Notebook: minibinder variants against the ribonuclease P protein component

The target was the ribonuclease P protein component from a Myxococcales bacterium, possibly only one domain of it.

Target sequence: MTETFPKAHRLRFRRQFLRVQRRGRRFDGQHMFLFVARDRAKGRRFGFTVSKKVGKAVTRNQVRRRLREVVRMHRSLFPMGFHYVIVARPKAAKTTFQLLKQDLLQIAQRVSS

Starting binder, 79 residues: DLLSEFEFEVEFEGDDPESDPEFLELLREILSDPEMRRYFRELMKEFDIDVADEDDAQFVAYILLAIMEFASDPALARR

This is the structural model for those sequences.
């Protein structure tokens, strides 16, 4: 039997989750959502999330890799001191890389402003 | 099946290595525990978080953001 999540960590995680709920920001694109929260350590991390509604595993992997590539190519548009989660919408499976990129970059500009 | 309701896959990219073993372990522990998942869904309802077309996406995103902050705190990550 694997060890359970320690009770002390659950309480600390609860507080952090509540902080994200209160301070998090959501930006809606045509093909994805971008969720942003402040990072106390002043770092920067990206999560890429693809719903099963997007398609089969190979399709979900393609969409995730495309979103990751856009972020890797344009990191300067994502300020340090925040964590980012990009959630693909089902439409992301049916678009081109260029349209996906344009959509995410437009959202990223709103984070900076 | 609560796991099917989340419908998500996660890959992290950032200043840290592409995979963070401690972060992935924490994520797996939270998402594999029905009590933890139910707990956080109830928290979201308590705060009247806006119900969008992809409510599970927002819930998962906020869980992931909280885990990222948790994993970034050396005092919390070291145990």
């Amino acid at each position: 039997m694997t060890e359970t999540f320690p009770k002390a960590h659950r309480l600390r995680f609860r507080r952090q989750f509540l902080r994200v709920q209160r301070r998090g920001r959501r930006f809606d694109g045509q093909h994805m959502f971008l969720f942003v929260a402040r990072d106390r350590a002043k770092g920067r991390r990206f999560g890429f999330t693809v719903s099963k509604k997007v398609g089969k595993a190979v399709t979900r992997n393609q969409v995730r890799r495309r979103l990751r590539e856009v972020v890797r190519m344009h990191r300067s548009l994502f300020p340090m001191g925040f964590h980012y989660v990009i959630v693909a919408r089902p439409k992301a499976a049916k678009t081109t890389f260029q349209l996906l990129k344009q959509d995410l970059l437009q959202i990223a500009q709103r984070v900076s402003s | 099946d609560l796991l099917s309701e989340f419908e998500f896959e996660v890959e992290f990219e950032g200043d840290d290595p592409e995979s963070d073993p401690e972060f992935l372990e924490l994520l797996r522990e939270i998402l594999s525990d029905p009590e933890m998942r139910r707990y956080f869904r109830e928290l979201m309802k308590e705060f009247d978080i806006d119900v969008a077309d992809e409510d599970d996406a927002q819930f998962v995103a906020y869980i992931l953001l909280a885990i990222m902050e948790f994993a970034s705190d050396p005092a919390l990550a070291r145990r």

Structures and binding outcomes alike were computed, not measured, so every verdict on binding below is a prediction.

The starting binder served as the first template, and round one carried two mutations, Ile49Phe and Ala61Glu. Ile49, in a loop of the binder, packed against the target's Gln21. Ala61, in the binder's third helix, sat against Phe35 and Val85 of the target. The double mutant was predicted to bind far worse, and the template stayed. The model gave no trustworthy placement for the variant, so its new contacts can't be read. One likely reason is that Glu61 put a larger, charged side chain where a small one had faced nonpolar residues, though Ile49Phe can't be cleared of blame.

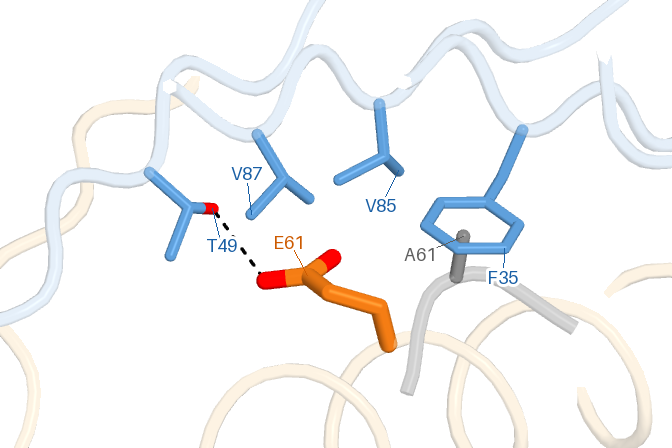
Close-up of Ala61Glu, with the old side chain in gray, the new one in orange, and the target's Phe35, Thr49, Val85 and Val87 in blue. Only one of the repeated predictions is pictured each time, with dashes for its possible hydrogen bonds; the text counts only contacts that most of the models share.

The next round combined Glu13Asp, Tyr62Arg and Phe70His. Glu13, in a loop, formed a salt bridge with the target's Arg75. In the third helix, Tyr62 lay against Phe17, Val20, Gln21 and Phe35, while Phe70 lay against His9, Arg12, Phe13 and Gln16. Predicted affinity increased, and the triple mutant became the template. Asp13 now bridged both Arg44 and Arg75 and paired backbone to backbone with Arg44. Arg62 hydrogen-bonded to Gln21 and kept Phe35, and His70 kept all its partners but His9. The extra salt bridge suits this arginine-rich part of the target and may have helped, but the three changes were never separated.

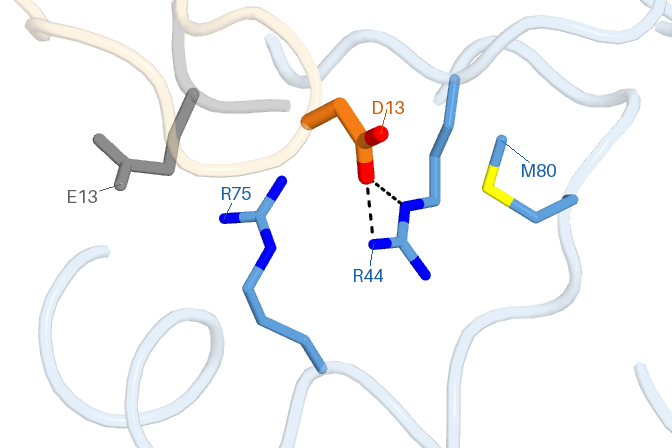
Close-up of Glu13Asp, with the target's Arg44, Arg75 and Met80.

Three more mutations followed: Glu7Met, Phe12Leu and Glu35Arg. Glu7, on the binder's first strand, paired with the backbone of the target's Val50 and formed a salt bridge with Arg60. Phe12, at the far end of that strand, packed on Arg45. Glu35, in the second helix, formed a salt bridge with Arg10. The result was a far poorer predicted binder, and the template was kept. No reliable pose came back. Two acids that had faced target arginines were gone, one of them replaced by a positive charge, which probably explains at least part of the loss.

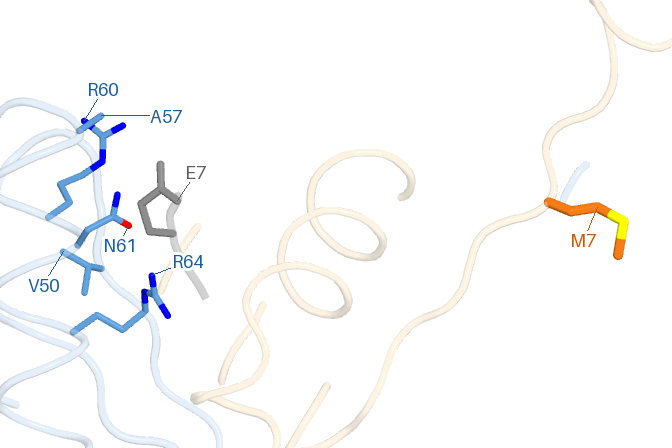
Close-up of Glu7Met, with the target's Val50, Ala57, Arg60, Asn61 and Arg64.

Arg62Asn and Pro74Gln came next, both in the third helix. Arg62 hydrogen-bonded to the target's Gln21 and packed on Phe35; Pro74, nearer the end of the helix, had no lasting contact with the target. Predicted affinity decreased sharply, and the template did not change. The variant's position on the target was too uncertain to interpret. Asparagine is shorter than arginine and may not have covered Phe35 while reaching Gln21, but Pro74Gln was present too.

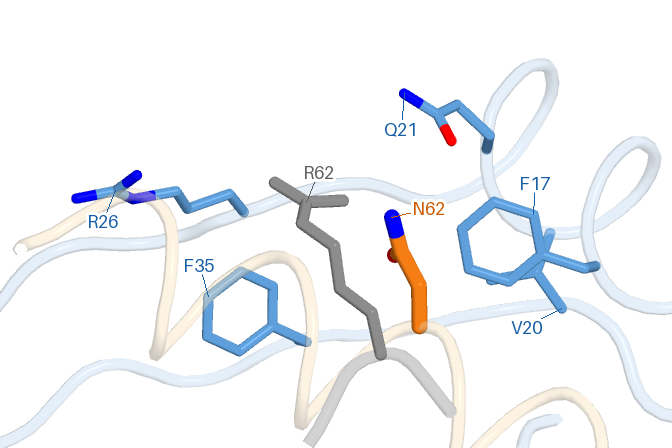
Close-up of Arg62Asn, with the target's Phe17, Val20, Gln21, Arg26 and Phe35.

In the following round the mutations were Glu9Leu and Glu54Ala. Glu9, in the middle of the first strand, paired with the backbone of the target's Phe48 and formed salt bridges with Arg64 and Arg68. Glu54, in the loop before the third helix, had no steady partner at this stage. The pair was predicted to bind far worse, so the template held. Again the model could not settle on a pose. Leucine can't form salt bridges, and leaving two arginines without their acid is the likeliest cost.

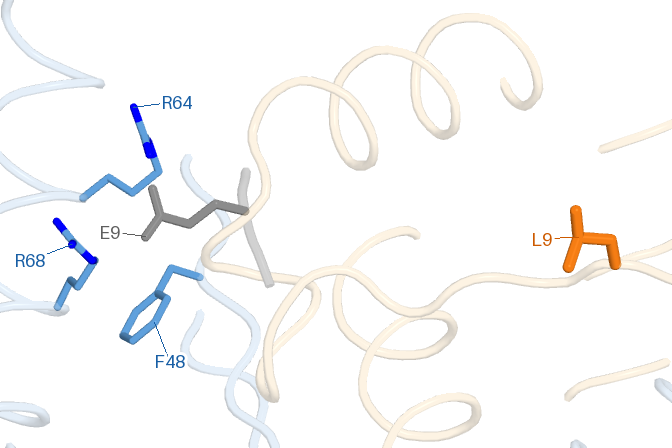
Close-up of Glu9Leu, with the target's Phe48, Arg64 and Arg68.

Arg62Asn then returned, this time with Leu64Glu. Arg62 still held the target's Gln21 and Phe35, and Leu64, also in the third helix, packed on Val85. This too was a far poorer predicted binder, and the template remained in place. The pose was unreliable. A charged glutamate in place of a leucine that faced a valine is a plausible cause. Arg62Asn had now been part of two large losses, though never alone.

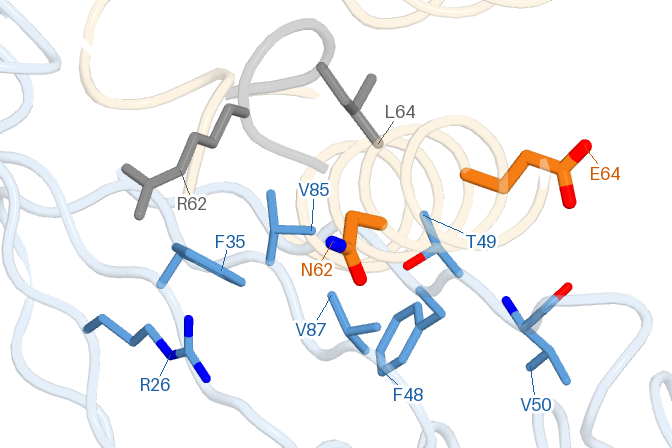
Close-up of Arg62Asn and Leu64Glu, with the target's Arg26, Phe35, Phe48, Thr49, Val50, Val85 and Val87.

The same stretch of helix was changed again, by Leu64Tyr and Leu65Arg. Leu64 packed on the target's Val85. Its neighbor Leu65 was more deeply engaged, touching Val20, Phe35, Ala37, His83 and Val85. Predicted affinity fell by a large margin, and the template went forward unchanged. With no dependable pose, the new contacts are unknown. Arginine is long and charged, a poor match for the mostly nonpolar group that Leu65 had met, while tyrosine's extra bulk at position 64 may have added to the problem.

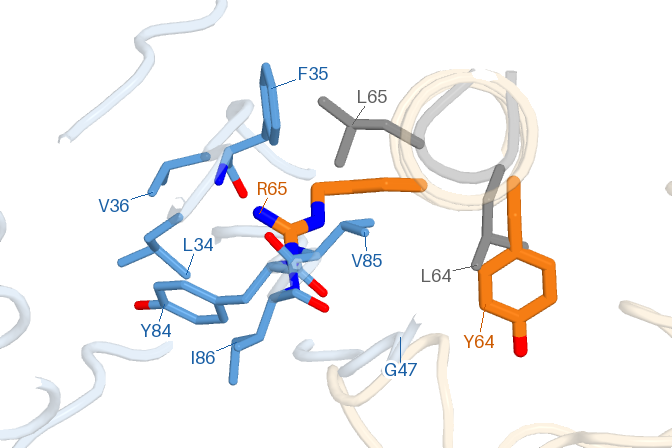
Close-up of Leu65Arg and Leu64Tyr, with the target's Leu34, Phe35, Val36, Gly47, Tyr84, Val85 and Ile86.

Ile30Gln, Ile67Asp and Met68Phe made up the next variant. Ile30, in the first helix, packed on the target's Phe5 and Phe13, and Ile67, in the third, on Phe13 as well. Met68 packed on Arg45, His83 and Val85, and its backbone hydrogen-bonded to Arg45 and His83. The triple mutant was predicted to bind far worse; the template survived. Its pose could not be trusted. Two greasy side chains that shared Phe13 had become polar or charged, which probably weakened that contact, but the part played by Met68Phe is unknown.

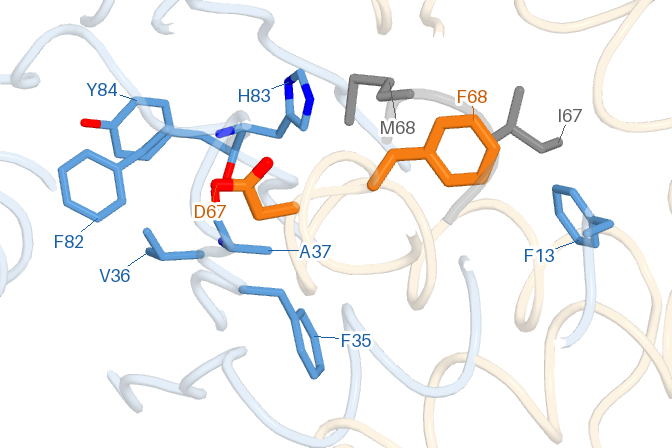
Close-up of Met68Phe and Ile67Asp, with the target's Phe13, Phe35, Val36, Ala37, Phe82, His83 and Tyr84.

Position 7 came up again in a round of Glu7Asp and Pro74Glu. Glu7 paired with the target's Val50 through the backbone and bridged Arg60; Pro74 still touched nothing steadily. This variant was a better predicted binder and became the template. Asp7 kept both of those interactions, and its backbone also hydrogen-bonded to Thr49. Glu74 made no lasting contact. Elsewhere, Asp73 gained a salt bridge with the target's Arg19, while Glu69 lost one with Arg40. Keeping the negative charge beside Arg60 fits the result, but the gain can't be divided between the two mutations.

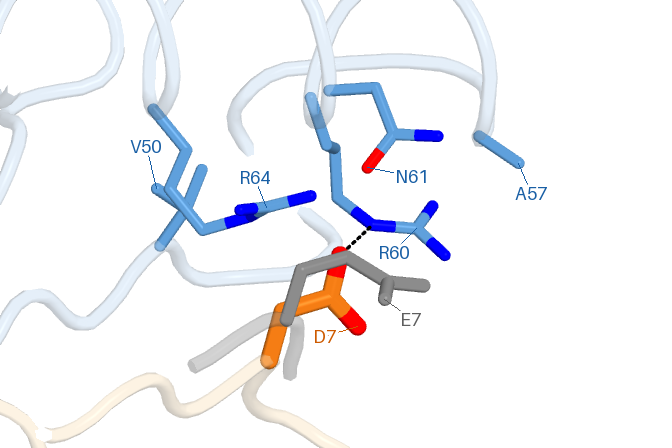
Close-up of Glu7Asp, with the target's Val50, Ala57, Arg60, Asn61 and Arg64.

Glu5Ser, Glu9Asp and Ile63Pro were combined next. Glu5, in the loop ahead of the first strand, paired with the backbone of the target's Lys52. Glu9 held Arg64 and Arg68, and Ile63, in the third helix, packed on Phe17. Predicted affinity decreased greatly, and the template was retained. There was no believable pose to examine. Proline within a helix commonly disrupts it, and this helix carried much of the interface, so Ile63Pro is a strong suspect. Glu9Asp kept the charge on a shorter side chain, and its own effect can't be judged.

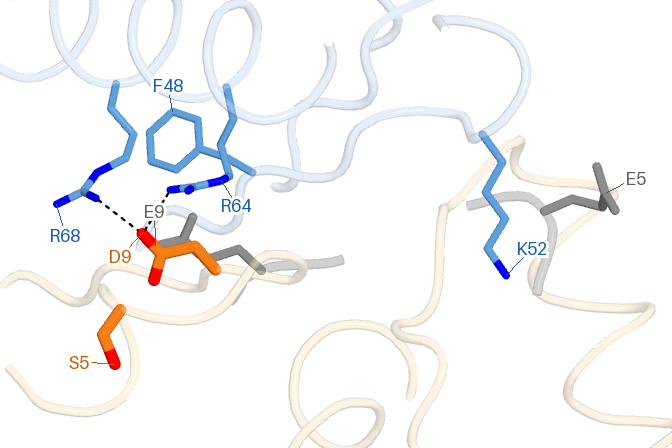
Close-up of Glu9Asp and Glu5Ser, with the target's Phe48, Lys52, Arg64 and Arg68.

Near the end of the third helix, the mutations Ser72Tyr and Asp73Glu were made together. Ser72 hydrogen-bonded to the target's Asp39, Arg45 and His83. Asp73 hydrogen-bonded to Gln16 and bridged Arg19 and Arg40. The double mutant was a far poorer predicted binder, and the template stood. Its placement was left unresolved. Asp73Glu preserved the charge, so the much bulkier tyrosine, replacing a small serine with three polar partners, seems the likelier source of trouble.

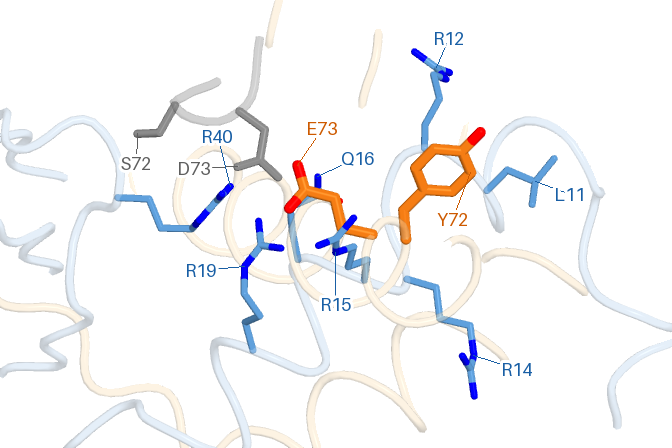
Close-up of Asp73Glu and Ser72Tyr, with the target's Leu11, Arg12, Arg14, Arg15, Gln16, Arg19 and Arg40.

Two phenylalanines of the first strand were then shortened, by Phe6Val and Phe8Val. Phe6 packed on the target's Ser51 and Phe8 on Thr49. The variant was predicted to bind better and took over as the template. Val6 now packed on Thr49, while Val8 made only faint contact with Phe48 and Thr49. Ala57, at the start of the third helix, gained contacts with Thr49 and Ser51, and Gln58 gained Phe33. Valine is well suited to strands, and the smaller side chains may have let the neighboring helix settle closer, though this is only an inference.

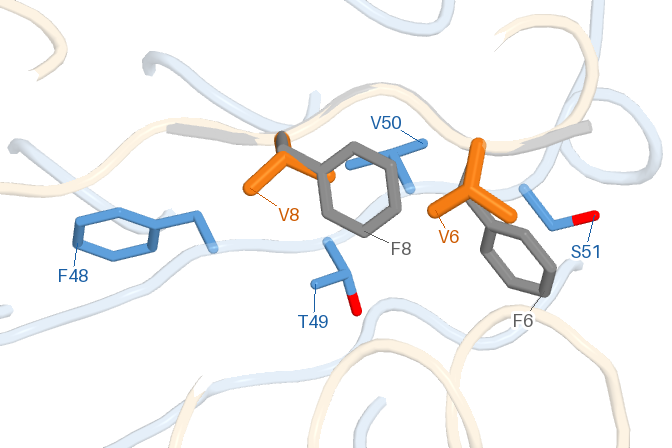
Close-up of Phe6Val and Phe8Val, with the target's Phe48, Thr49, Val50 and Ser51.

The next pair was Ile63Ala and Glu69Arg, both in the third helix. Ile63 packed on the target's Phe17; Glu69 packed on Gln16 and His83 and formed a salt bridge with Arg19. Predicted affinity dropped heavily, and the template was not replaced. The new contacts could not be read from so uncertain a pose. Arg69 would have brought a positive charge toward Arg19, which likely repelled it, and Ala63 offered less surface to Phe17.

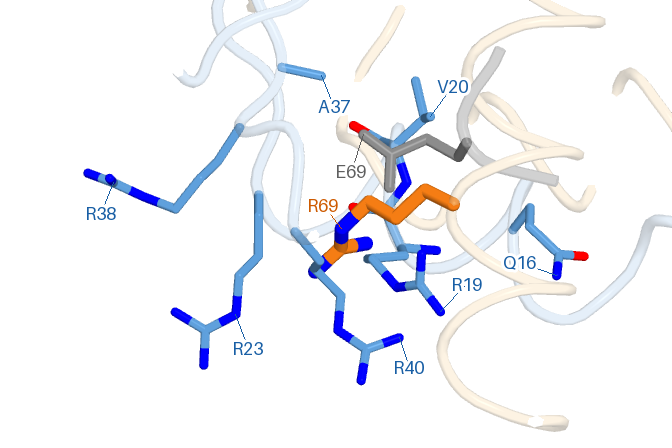
Close-up of Glu69Arg, with the target's Gln16, Arg19, Val20, Arg23, Ala37, Arg38 and Arg40.

Glu9Thr and Glu69Leu removed an acid from the first strand and another from the third helix. Glu9 bridged the target's Arg64 and Arg68, and Glu69 bridged Arg19. This variant was predicted to bind far worse, leaving the template as it was. No firm pose emerged. Neither threonine nor leucine carries a charge, so the loss of salt bridges at both sites is the simplest explanation, with no way to say which counted more.

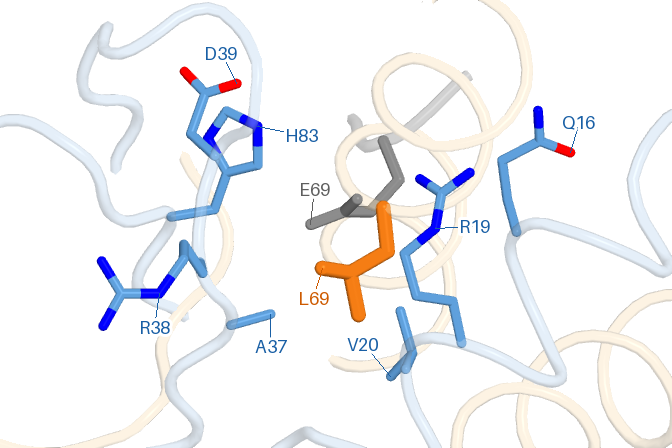
Close-up of Glu69Leu, with the target's Gln16, Arg19, Val20, Ala37, Arg38, Asp39 and His83.

Glu11Ile and Phe12Ser fell at the end of the first strand. Glu11 paired with the backbone of the target's Phe46 and formed salt bridges with Arg68 and Arg75. Phe12 packed on Arg45. The pair made a better predicted binder and became the template. Ile11 kept the backbone pairing and packed on Phe46, Phe48 and Arg68, whereas Ser12 only grazed Arg44 and Arg75. Two salt bridges were given up, so the new nonpolar contact with the two phenylalanines may have compensated for them.

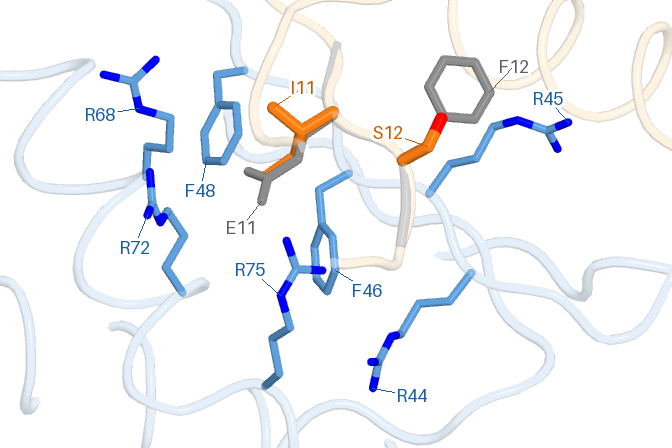
Close-up of Glu11Ile and Phe12Ser, with the target's Arg44, Arg45, Phe46, Phe48, Arg68, Arg72 and Arg75.

Three small changes in the third helix followed: Ala61Ser, Ala66Ser and Glu74Asp. Ala61 packed on the target's Phe35 and Val85, and Ala66 on Phe13 and Phe17. Glu74 had no steady contact. The variant was predicted to bind worse, though not drastically so, and the template was kept. Both serines held their old packing and added hydrogen bonds, Ser61 to Thr49 and Ser66 to Gln21. Ala57 lost its contacts with Thr49 and Ser51, and Glu54 its salt bridge with Arg26. Placing polar groups against nonpolar residues may have cost more than the new bonds returned.

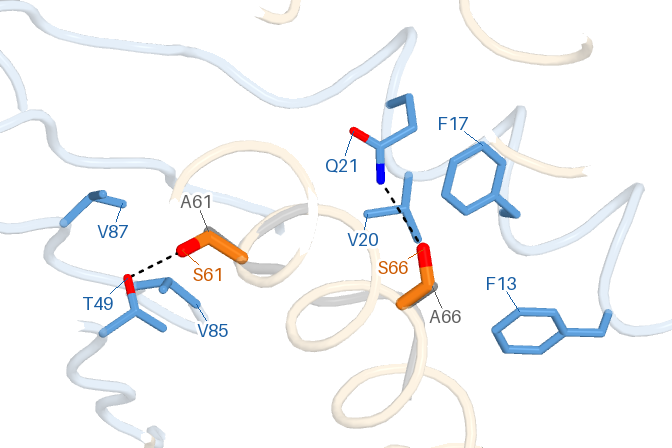
Close-up of Ala61Ser and Ala66Ser, with the target's Phe13, Phe17, Val20, Gln21, Thr49, Val85 and Val87.

Asp7Asn and Arg62Met came next. Asp7 bridged the target's Arg60, and Arg62 hydrogen-bonded to Gln21 while packing on it and on Phe35, with the like charge of Arg26 close by. Predicted affinity decreased, and the template carried on. Asn7 kept the backbone pairing with Val50 but exchanged Arg60 for a hydrogen bond to Arg64. Met62 kept Phe35 and lost Gln21. The missing salt bridge and hydrogen bond both fit the decline, even though Met62 also relieved the crowding of charge near Arg26.

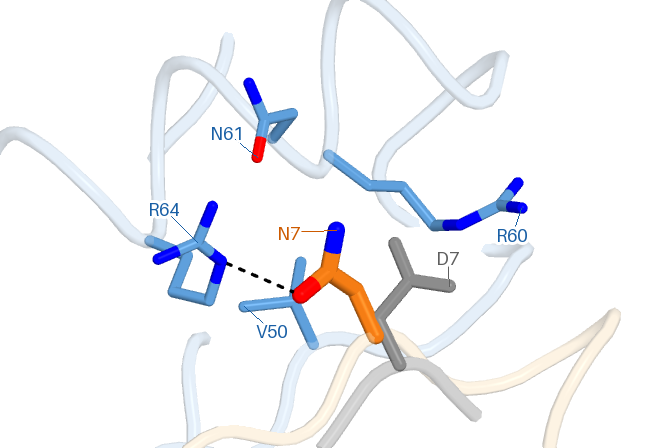
Close-up of Asp7Asn, with the target's Val50, Arg60, Asn61 and Arg64.

The last round held Glu18Val and Phe47Ala. Glu18, in a loop, had no steady contact with the target, and Phe47, in the second helix, packed on Leu18 and Arg22. The double mutant was predicted to bind better and became the template. Val18 still touched nothing, and Ala47 made only weak contact with Leu18 and Arg22. Meanwhile Asp13 gained a backbone hydrogen bond to Arg75, and Asp15 gained a backbone hydrogen bond and a salt bridge to Arg68. The direct contacts at the two mutated sites don't explain the improvement.

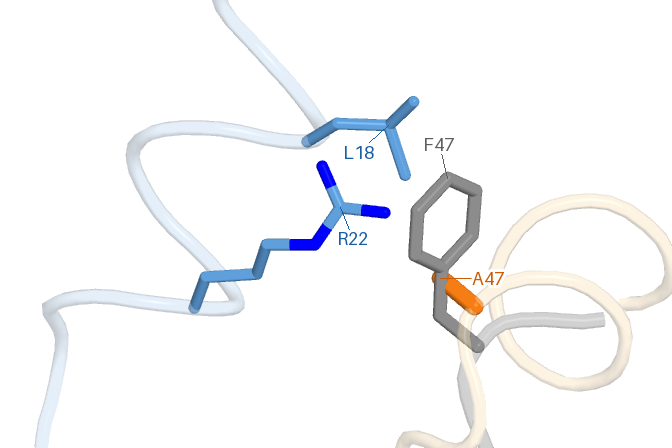
Close-up of Phe47Ala, with the target's Leu18 and Arg22.

That final template was the best design overall, and it was predicted to bind far better than the starting binder.

Final binder: DLLSEVDVEVISDGDDPVSDPEFLELLREILSDPEMRRYFRELMKEADIDVADEDDAQFVARILLAIMEHASDEALARR

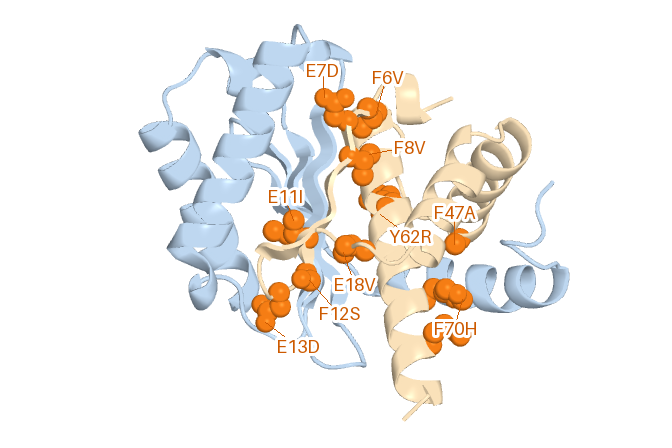
The whole final complex, with the target in pale blue, the binder in pale orange, and the side chains that differ from the start shown as orange spheres.

Taken together, the predictions favor a binder that meets this target in two ways. Along the first strand and the loop after it, they favor acids facing the target's arginines: Asp7 toward Arg60, Glu9 toward Arg64 and Arg68, and Asp13 toward Arg44. Every variant that altered Glu9, including the one with aspartate, fared far worse, always alongside other mutations. At position 7, aspartate appeared in a better design, while methionine and asparagine appeared in poorer ones. Not every acid was needed, since Ile11 replaced Glu11 in a design that improved. Valines at positions 6 and 8 were also accepted.

The third helix called for nonpolar side chains through its middle. Leu64, Leu65, Ile67 and the small Ala61 and Ala66 met Phe13, Phe17, Phe35 and Val85 of the target, and the variants that placed charged or polar groups there all lost ground. Ile63 belongs with them, as both proline and alanine appeared there in much weaker variants. Arg62 suited the edge near Gln21 and Phe35 better than asparagine or methionine seemed to. Farther along, Glu69 and Asp73 faced Arg19 and Arg40, and small Ser72 reached Asp39, Arg45 and His83.

What the predictions advise against is positive charge near the target's many arginines, charge against its phenylalanine and valine patch, and bulk or proline in the third helix where the fit is close. Large side chains were not always an asset: Phe47 gave way to alanine in a better design. Because the mutations always came in groups, each of these lessons remains a lead to check one residue at a time.